The surface that this nanobody covers on the YokE-like PH domain-containing protein from Enterococcus is built from strands and adjoining loops. The strands present mostly long polar side chains, lysines and glutamines, while a loop between them offers valines, an asparagine and exposed backbone. Every structure and every effect on binding described here is computed rather than measured.

Target sequence: MKWIVKKDDLESYRAKFHGKLAGYAEEAKMIALPTPKYFIVVVDEEKIHLIQLDLQFHEKGMQTIMIHEITKLQLGGVVNKKVQIQTPSTTVKLMIKPLAIGIKEEQKALIDRFTRMSR

Starting binder: DVQLVESGGGLVQAGGSLRLSCAASGFTYDILESYWGRQAPGKGREWVSGIDDETGDTAYASSVKGRFTISRDNAKNTLYLQMNNLKPEDTALYYCAKEVFDGGDSYDYWGQGTQVTVSS

In silico complex, binder last:
Amino acid sequence: MKWIVKKDDLESYRAKFHGKLAGYAEEAKMIALPTPKYFIVVVDEEKIHLIQLDLQFHEKGMQTIMIHEITKLQLGGVVNKKVQIQTPSTTVKLMIKPLAIGIKEEQKALIDRFTRMSR
Amino acid sequence: DVQLVESGGGLVQAGGSLRLSCAASGFTYDILESYWGRQAPGKGREWVSGIDDETGDTAYASSVKGRFTISRDNAKNTLYLQMNNLKPEDTALYYCAKEVFDGGDSYDYWGQGTQVTVSS
């Protein structure tokens, strides 16, 4: 059972990381394990912060992607947005659910922001 | 090689039902979404309904919600569209498609389509 991410959770992390927006994402499924990684995603003009959380809402790790280092950012899917972010050193695969209960506006903003980056 | 083959179209009276099928083969890519689209005479293509291949979550265009149901049979690698309470405005060429990631790029593969004609 996982915690339901709420607007207040997103706002706390947006403020903590001085972001323009925050949203929720899951790691796009890889074969090895049935349990995906869960992220709060905070985006500003220069950086994308991926804050991994456990079911107790404790931080398990954080990855920061500098936007200027992104070599390719692609989106796909209408039902759920799949985002692939490539830099010279890493590839990150995310899934963003646009209809996540209680945070639909935040999810839309996150998807729109990534859409503008995919140019 | 990749192939998508639709079947099940035809002529039906308004209020009737049809079930479309799409057999898929040859896909070696990461499939993001399997979906149905349609193109009415003289109009552009319209996304109708999709399934997120990873989660199985579904979504529908507002014009068909409540009347159409998308489903799949992964064992048969087949996508279905159950169309109920059909209206003349549902008349179109219906095609299945798969959106994939390949090498960091997103591509769509389309079938040839199956004609649905709804008479009043």

Residues are numbered sequentially along each chain, without an antibody scheme. All three of the binder's recognition loops, the CDRs, reach the target. In CDR1, Leu32 rests against target Gly76 and Lys82, and Glu33 hydrogen-bonds to the backbone of Val78 and Val79. CDR2 gathers polar and acidic side chains around target Asn80 and Lys82, CDR3 lies over the strands, and framework Trp47 meets target Val78. Each step edits the reference, meaning the best design so far, and only improvements are carried forward.

Step 1 puts leucine in place of Ile51, isoleucine in place of Phe101 and serine in place of Asp105: likely a poorer binder than the reference. CDR2's Ile51 only grazes the target, but in CDR3, Phe101 lies against target Gln74, Leu75, Lys82 and Gln84, and Asp105 forms a salt bridge with Lys72. The variant has no reliable pose. The CDR3 edits are the natural suspects, though neither is isolated.

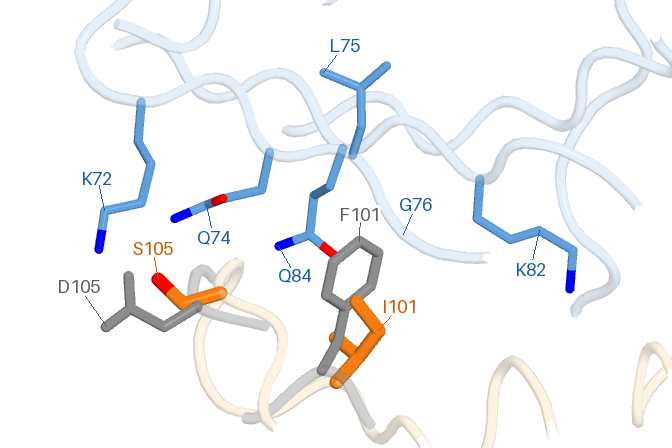
Isoleucine in place of Phe101 and serine in place of Asp105, overlaid on the reference pose near target Lys72 and Gln74, with old side chains gray, new ones orange and target residues blue. In every panel, a dashed line is a polar contact in that particular model; some don't hold up in repeat predictions, and the text doesn't count them.

Step 2 brings aspartate in place of Gly104, and the binder is predicted to stick about as tightly as before. This CDR3 glycine skims the target, whereas the aspartate makes backbone hydrogen bonds with target Lys72 and Gln74. New hydrogen bonds need not help, perhaps because they replace bonds to water. The edit is not kept.

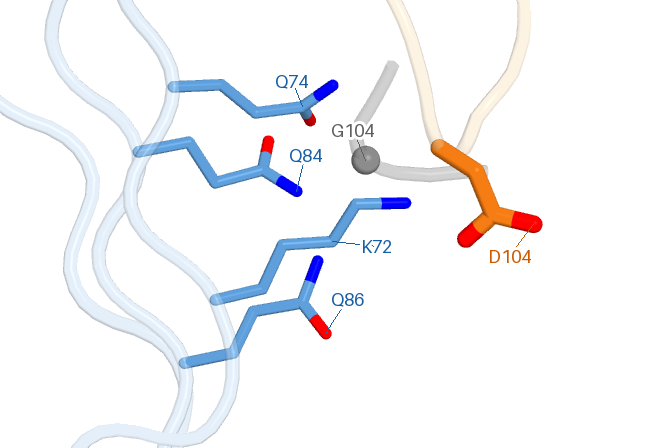
Aspartate in place of Gly104, beside target Lys72, Gln74, Gln84 and Gln86.

Engineered into the reference in step 3, glutamate in place of Asp52, isoleucine in place of Thr58 and alanine in place of Gly103 loosen predicted binding. Asp52 of CDR2 nestles against target Val79 and Asn80, hydrogen-bonds to Asn80 and pairs with Lys82; the other two are peripheral. Glutamate keeps the charge but may be too long, although the variant cannot be placed well enough to tell.

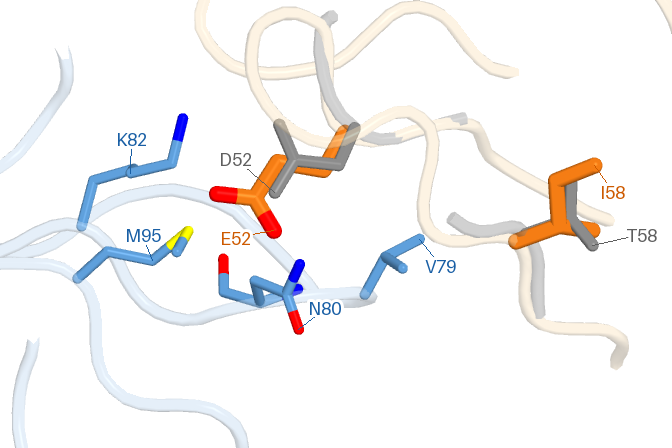
Glutamate in place of Asp52 and isoleucine in place of Thr58, overlaid on the reference pose near target Val79, Asn80 and Lys82.

In step 4, proline in place of Asp52 shifts computed binding unfavorably. No dependable pose emerges. Proline can reproduce neither the hydrogen bond to target Asn80 nor the salt bridge to Lys82, and its ring may also distort CDR2.

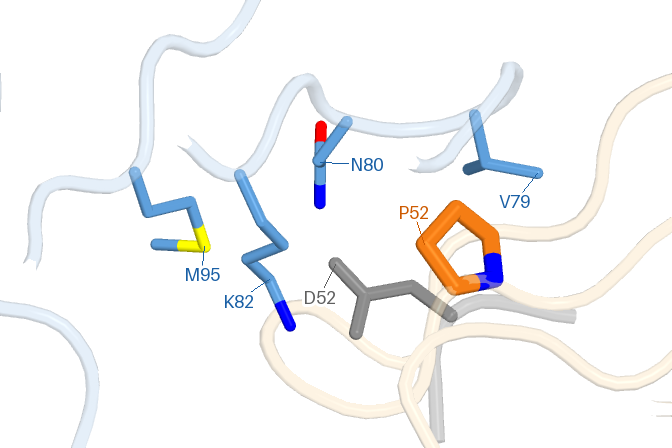
Proline in place of Asp52, overlaid on the reference pose near target Asn80 and Lys82.

Step 5 sets proline in place of Phe101: likely a weaker binder than the reference. Phenylalanine offers a broad, flat face to the side chains of target Gln74, Lys82 and Gln84. Proline has far less surface and constrains the CDR3 backbone, either of which could explain why the variant finds no convincing fit.

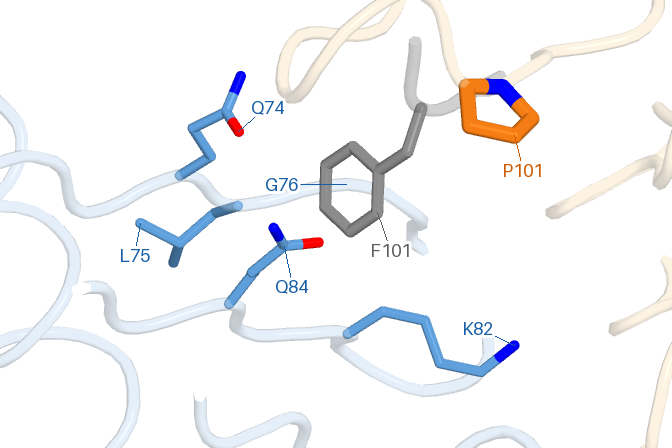
Proline in place of Phe101, with target Gln74, Leu75, Lys82 and Gln84.

Put simply, asparagine in place of Phe101, step 6, is expected to make the binder stick less tightly. Again the pose is uncertain. Asparagine lacks proline's backbone constraint, so the simpler reading of both results is that this patch of the target's strands favors a large ring.

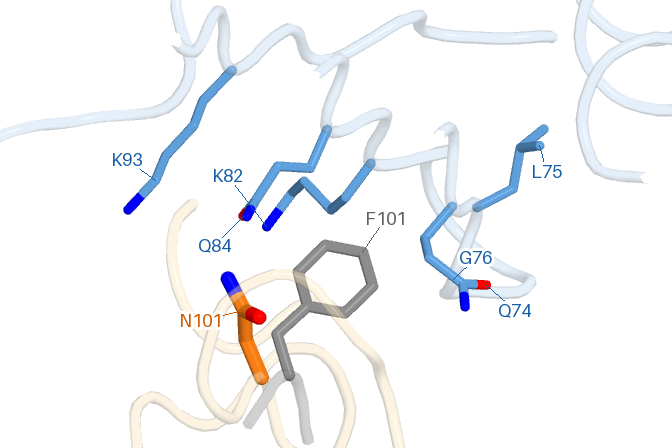
Asparagine in place of Phe101, overlaid on the reference pose near target Gln74, Lys82 and Gln84.

Built into the reference in step 7, aspartate in place of Glu54, lysine in place of Phe101 and threonine in place of Asp105 weaken modelled binding. Glu54 of CDR2 reaches the backbone of target Lys29 and the charge of Lys82, and a shorter acid may fall short. Lys101 would bring positive charge near target Lys82, while Thr105 cannot form a salt bridge with Lys72. The new contacts are unresolved, and the blame cannot be divided.

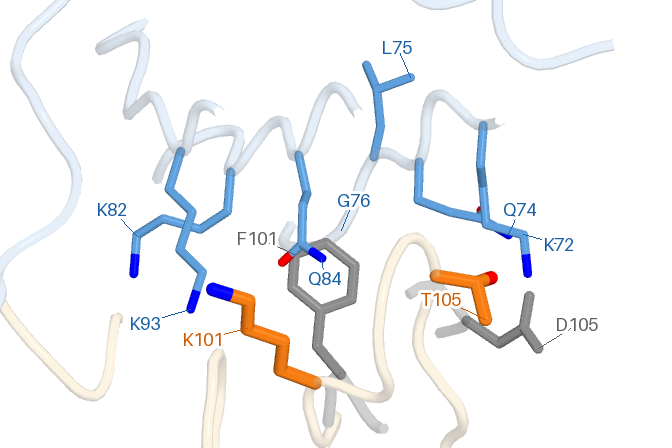
Lysine in place of Phe101 and threonine in place of Asp105, overlaid on the reference pose near target Lys72 and Lys82.

In step 8, isoleucine in place of Ser106 shifts predicted binding favorably. The small CDR3 serine hardly reaches target Gln74 and Leu75, but isoleucine settles against both, plausibly burying more nonpolar surface. Elsewhere, binder Gly104 gains a backbone hydrogen bond with target Gln84, and binder Leu32 loses contact with Gly76. This design becomes the reference.

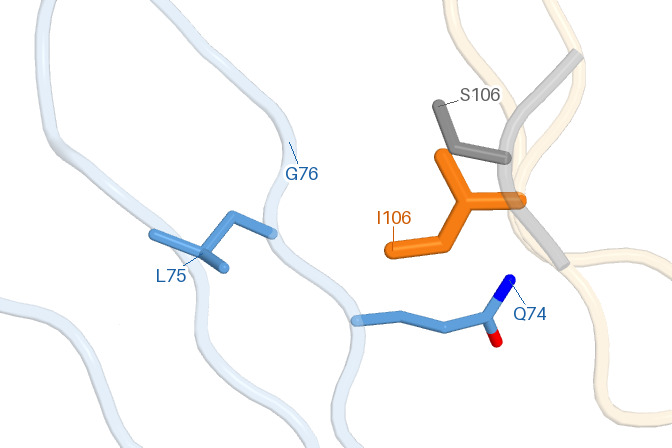
Isoleucine in place of Ser106, with target Gln74, Leu75 and Gly76.

Step 9 has isoleucine in place of Leu32: likely a better binder than the reference. The CDR1 leucine now leans only on target Lys82, while isoleucine meets Gly76 as well. The two side chains are the same size, so branching nearer the backbone presumably gives a better fit. Ile32 is carried forward with Ile106.

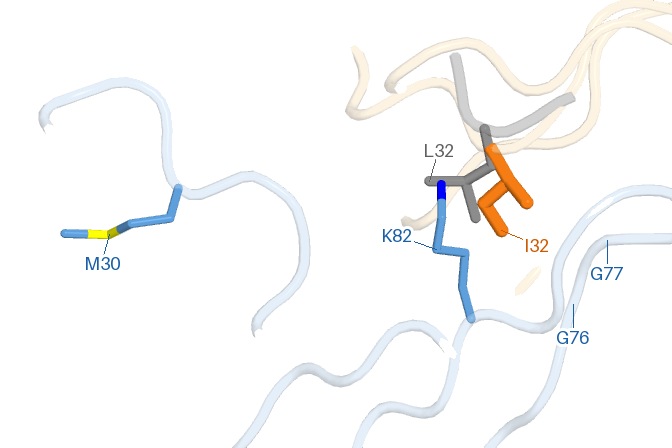
Isoleucine in place of Leu32, with target Gly76 and Lys82.

Step 10 returns to aspartate in place of Gly104, and the binder is expected to hold on much as the reference does. Glycine's glancing contact gives way to backbone hydrogen bonds with target Lys72, Gln84 and Gln86, plus packing against Gln86, while binder Ile32 slips off Gly76. Gains and losses may cancel, and the glycine stays.

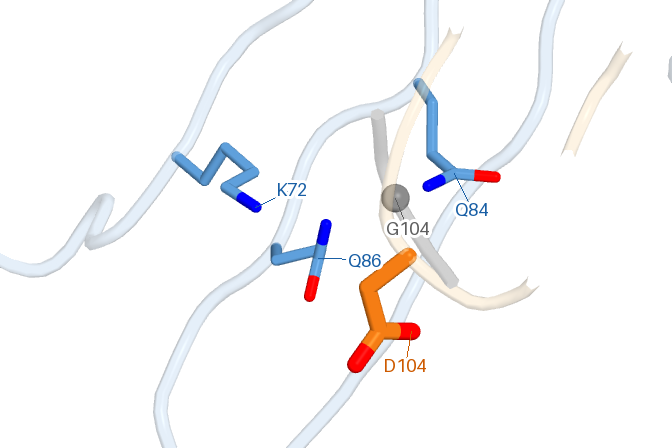
Aspartate in place of Gly104, with target Lys72, Gln84 and Gln86.

Introduced together in step 11, glutamate in place of Asp30, valine in place of Glu33 and serine in place of Gly104 greatly loosen predicted binding. Positions 30 and 104 are marginal, but CDR1's Glu33 lies along target Gly77, Val78 and Val79 and bonds to that loop's backbone. A valine side chain cannot accept hydrogen bonds, making it the likeliest cause, though the edits are not separated and no trustworthy pose results.

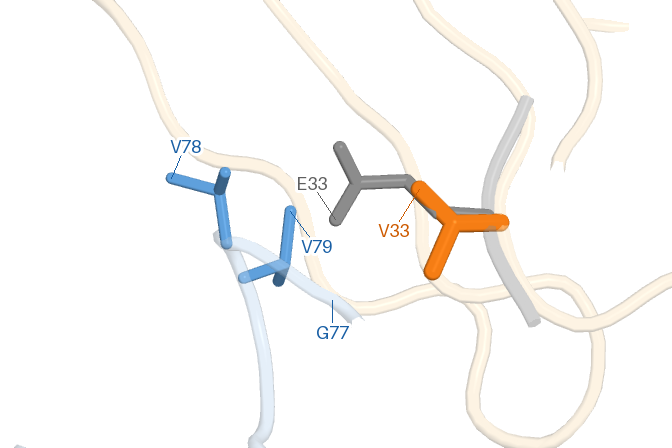
Valine in place of Glu33, overlaid on the reference pose near target Gly77, Val78 and Val79.

In step 12, histidine in place of Asp52 shifts computed binding sharply for the worse. The variant has no settled position on the target. Histidine is bulkier and lacks the negative charge, so it probably neither fits beside target Val79 and Asn80 nor compensates Lys82.

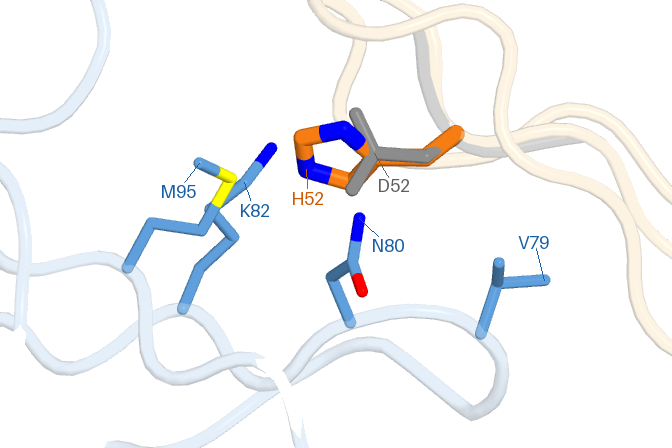
Histidine in place of Asp52, overlaid on the reference pose near target Val79, Asn80 and Lys82.

Step 13 combines glycine in place of Glu54, glutamate in place of Thr55 and glutamate in place of Thr58, all in CDR2: likely a poorer binder. Gly54 gives up the bonds to target Lys29 and Lys82. Position 55 trades its hydrogen bond to target Asn80 and its contact with Met95 for a salt bridge to Lys97, close to the like charge of Glu26. Binder Glu58 stays peripheral, and Asp52 also loses its bond to Asn80. The new salt bridge apparently cannot repay the disrupted network.

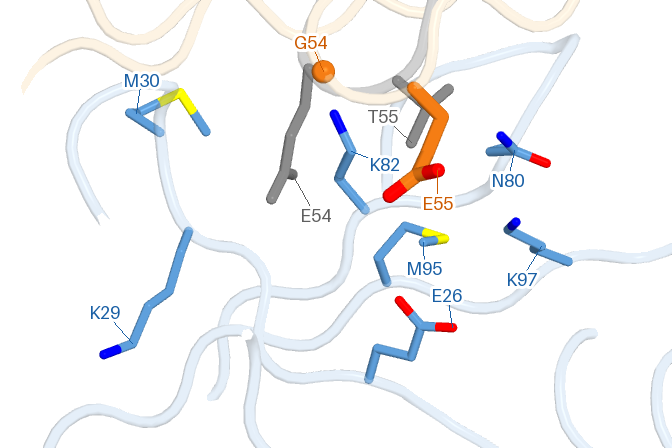
Glutamate in place of Thr55 and glycine in place of Glu54, with target Glu26, Lys29, Asn80, Lys82 and Lys97.

Put simply, histidine in place of Asp57, step 14, is predicted to make the binder stick less tightly. This CDR2 position still hydrogen-bonds to target Asn80, and binder Gly104 gains a backbone bond with Gln86. However, binder Asp52 loses its bond to Asn80, Glu33 its packing against Val79, and Ile32 its contact with Gly76. The larger ring seems to keep its own partner while unsettling others.

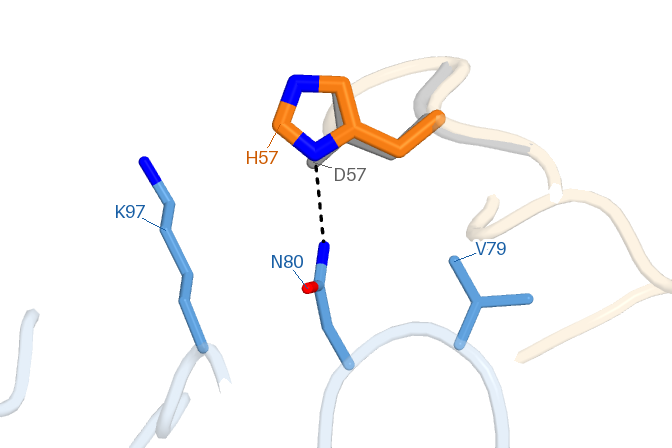
Histidine in place of Asp57, with target Val79, Asn80 and Lys97.

Engineered into the reference in step 15, tyrosine in place of Ile51, glutamine in place of Asp52 and tryptophan in place of Gly103 severely weaken modelled binding. No credible pose remains. Glutamine removes the charge facing target Lys82, consistent with the earlier losses at position 52. Large rings at 51 and 103, where there is little or no contact in the reference, could also disturb the loops.

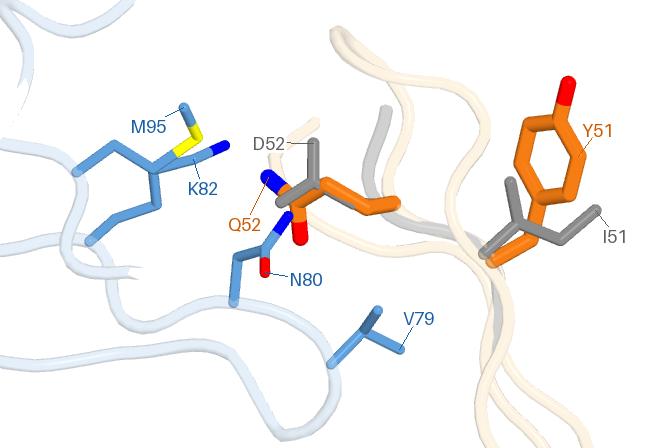
Glutamine in place of Asp52 and tyrosine in place of Ile51, overlaid on the reference pose near target Val79, Asn80 and Lys82.

In step 16, phenylalanine in place of Gly50 brings a large unfavorable shift in predicted binding. This glycine at the start of CDR2 only brushes target Val79. The variant cannot be positioned reliably, but a reasonable inference is that the absence of a side chain leaves room for the target's loop, room that a ring would fill.

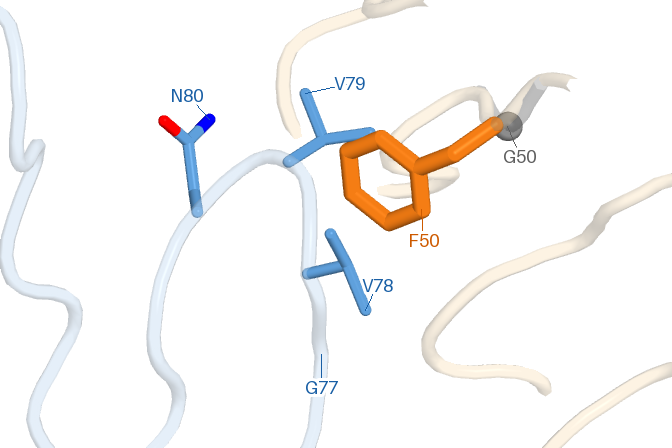
Phenylalanine in place of Gly50, overlaid on the reference pose near target Val78 and Val79.

Step 17 puts tryptophan in place of Phe101, arginine in place of Asp102 and threonine in place of Ile106, all in CDR3: likely a better binder than the reference. Phe101 by now covers target Lys82 and Gln84, and tryptophan extends to Gln74. Position 102 makes no lasting contact either way, and Thr106 surrenders the packing against target Gln74 and Leu75. The larger ring is an attractive explanation, but no edit is isolated. All three enter the reference.

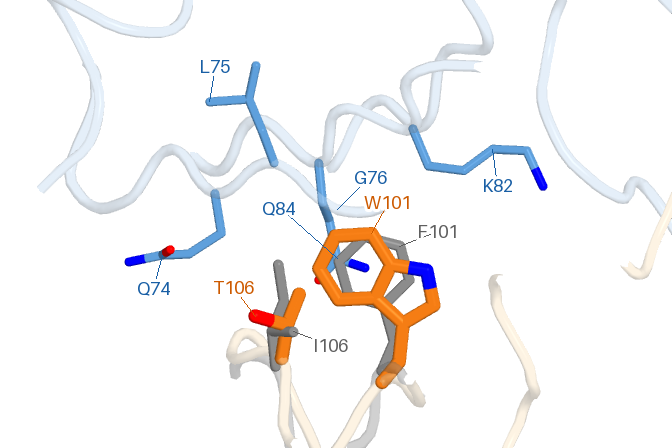
Tryptophan in place of Phe101 and threonine in place of Ile106, with target Gln74, Leu75, Lys82 and Gln84.

With histidine in place of Ile32, asparagine in place of Glu99 and glutamate in place of Gly103, the binder of step 18 is expected to stick far less tightly. His32 leaves target Gly76 and Lys82. In CDR3, Asn99 keeps the bond to the backbone of target Gly77 but no longer rests on Gly76, and Glu103 stays marginal. Binder Glu54 also loses its hold on Lys29 and Lys82. New contacts, from binder Glu33 to the Asn80 backbone and Trp101 to Val83, apparently do not compensate.

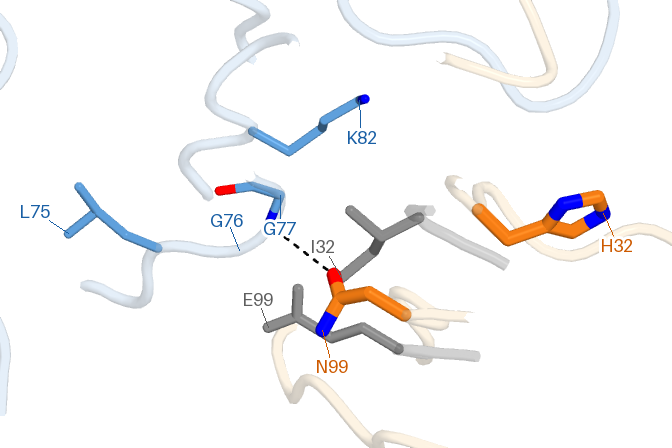
Asparagine in place of Glu99 and histidine in place of Ile32, with target Gly76, Gly77 and Lys82.

In step 19, leucine in place of Ile51 leaves computed binding about where it was. Either side chain merely grazes target Val79, and the reference is unchanged. This tolerance supports the suspicion that the loss in step 1 comes from CDR3.

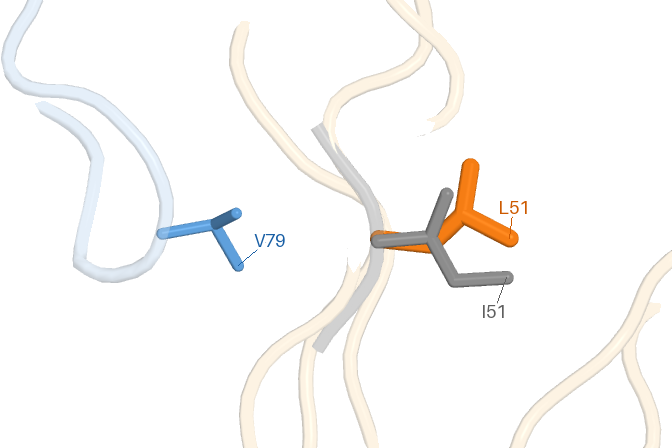
Leucine in place of Ile51, beside target Val79.

The best design overall is that of step 17, with isoleucine in place of Leu32, tryptophan in place of Phe101, arginine in place of Asp102 and threonine in place of Ser106. It is predicted to bind far better than the starting design, with moderate confidence in the modelled interface.

Final binder: DVQLVESGGGLVQAGGSLRLSCAASGFTYDIIESYWGRQAPGKGREWVSGIDDETGDTAYASSVKGRFTISRDNAKNTLYLQMNNLKPEDTALYYCAKEVWRGGDTYDYWGQGTQVTVSS

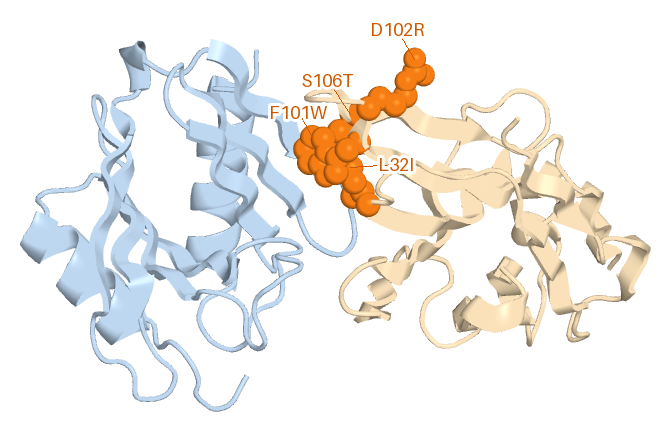
The whole final complex, with the target pale blue, the binder pale orange and the side chains that differ from the start as orange spheres.

The predictions favor a binder that grips the target's loop from Gly77 to Asn80, and nearby Lys82, with well-placed acids. Binder Glu33 and Glu99 bond to the loop's backbone; Asp52, Thr55 and Asp57 surround target Asn80; and Asp52 and Glu54 pair with Lys82. Binder Trp47 and Ala59 supply nonpolar surface for the target's valines, and Asp105 meets Lys72. Around this network, the predictions favor a branched hydrophobic side chain at binder position 32, isoleucine over leucine, and a large aromatic ring at 101. Isoleucine improves on serine at 106, though the best design manages with threonine.

The predictions argue against replacing binder Asp52, giving up the ring at 101, adding bulk at 50 or placing histidine at 57. Combined edits suggest similar caution at 32, 33, 54, 55 and 99. Leucine at 51 and aspartate at 104 are tolerated but bring no expected gain, so the favored course is to preserve the acidic network and refine the packing beside it.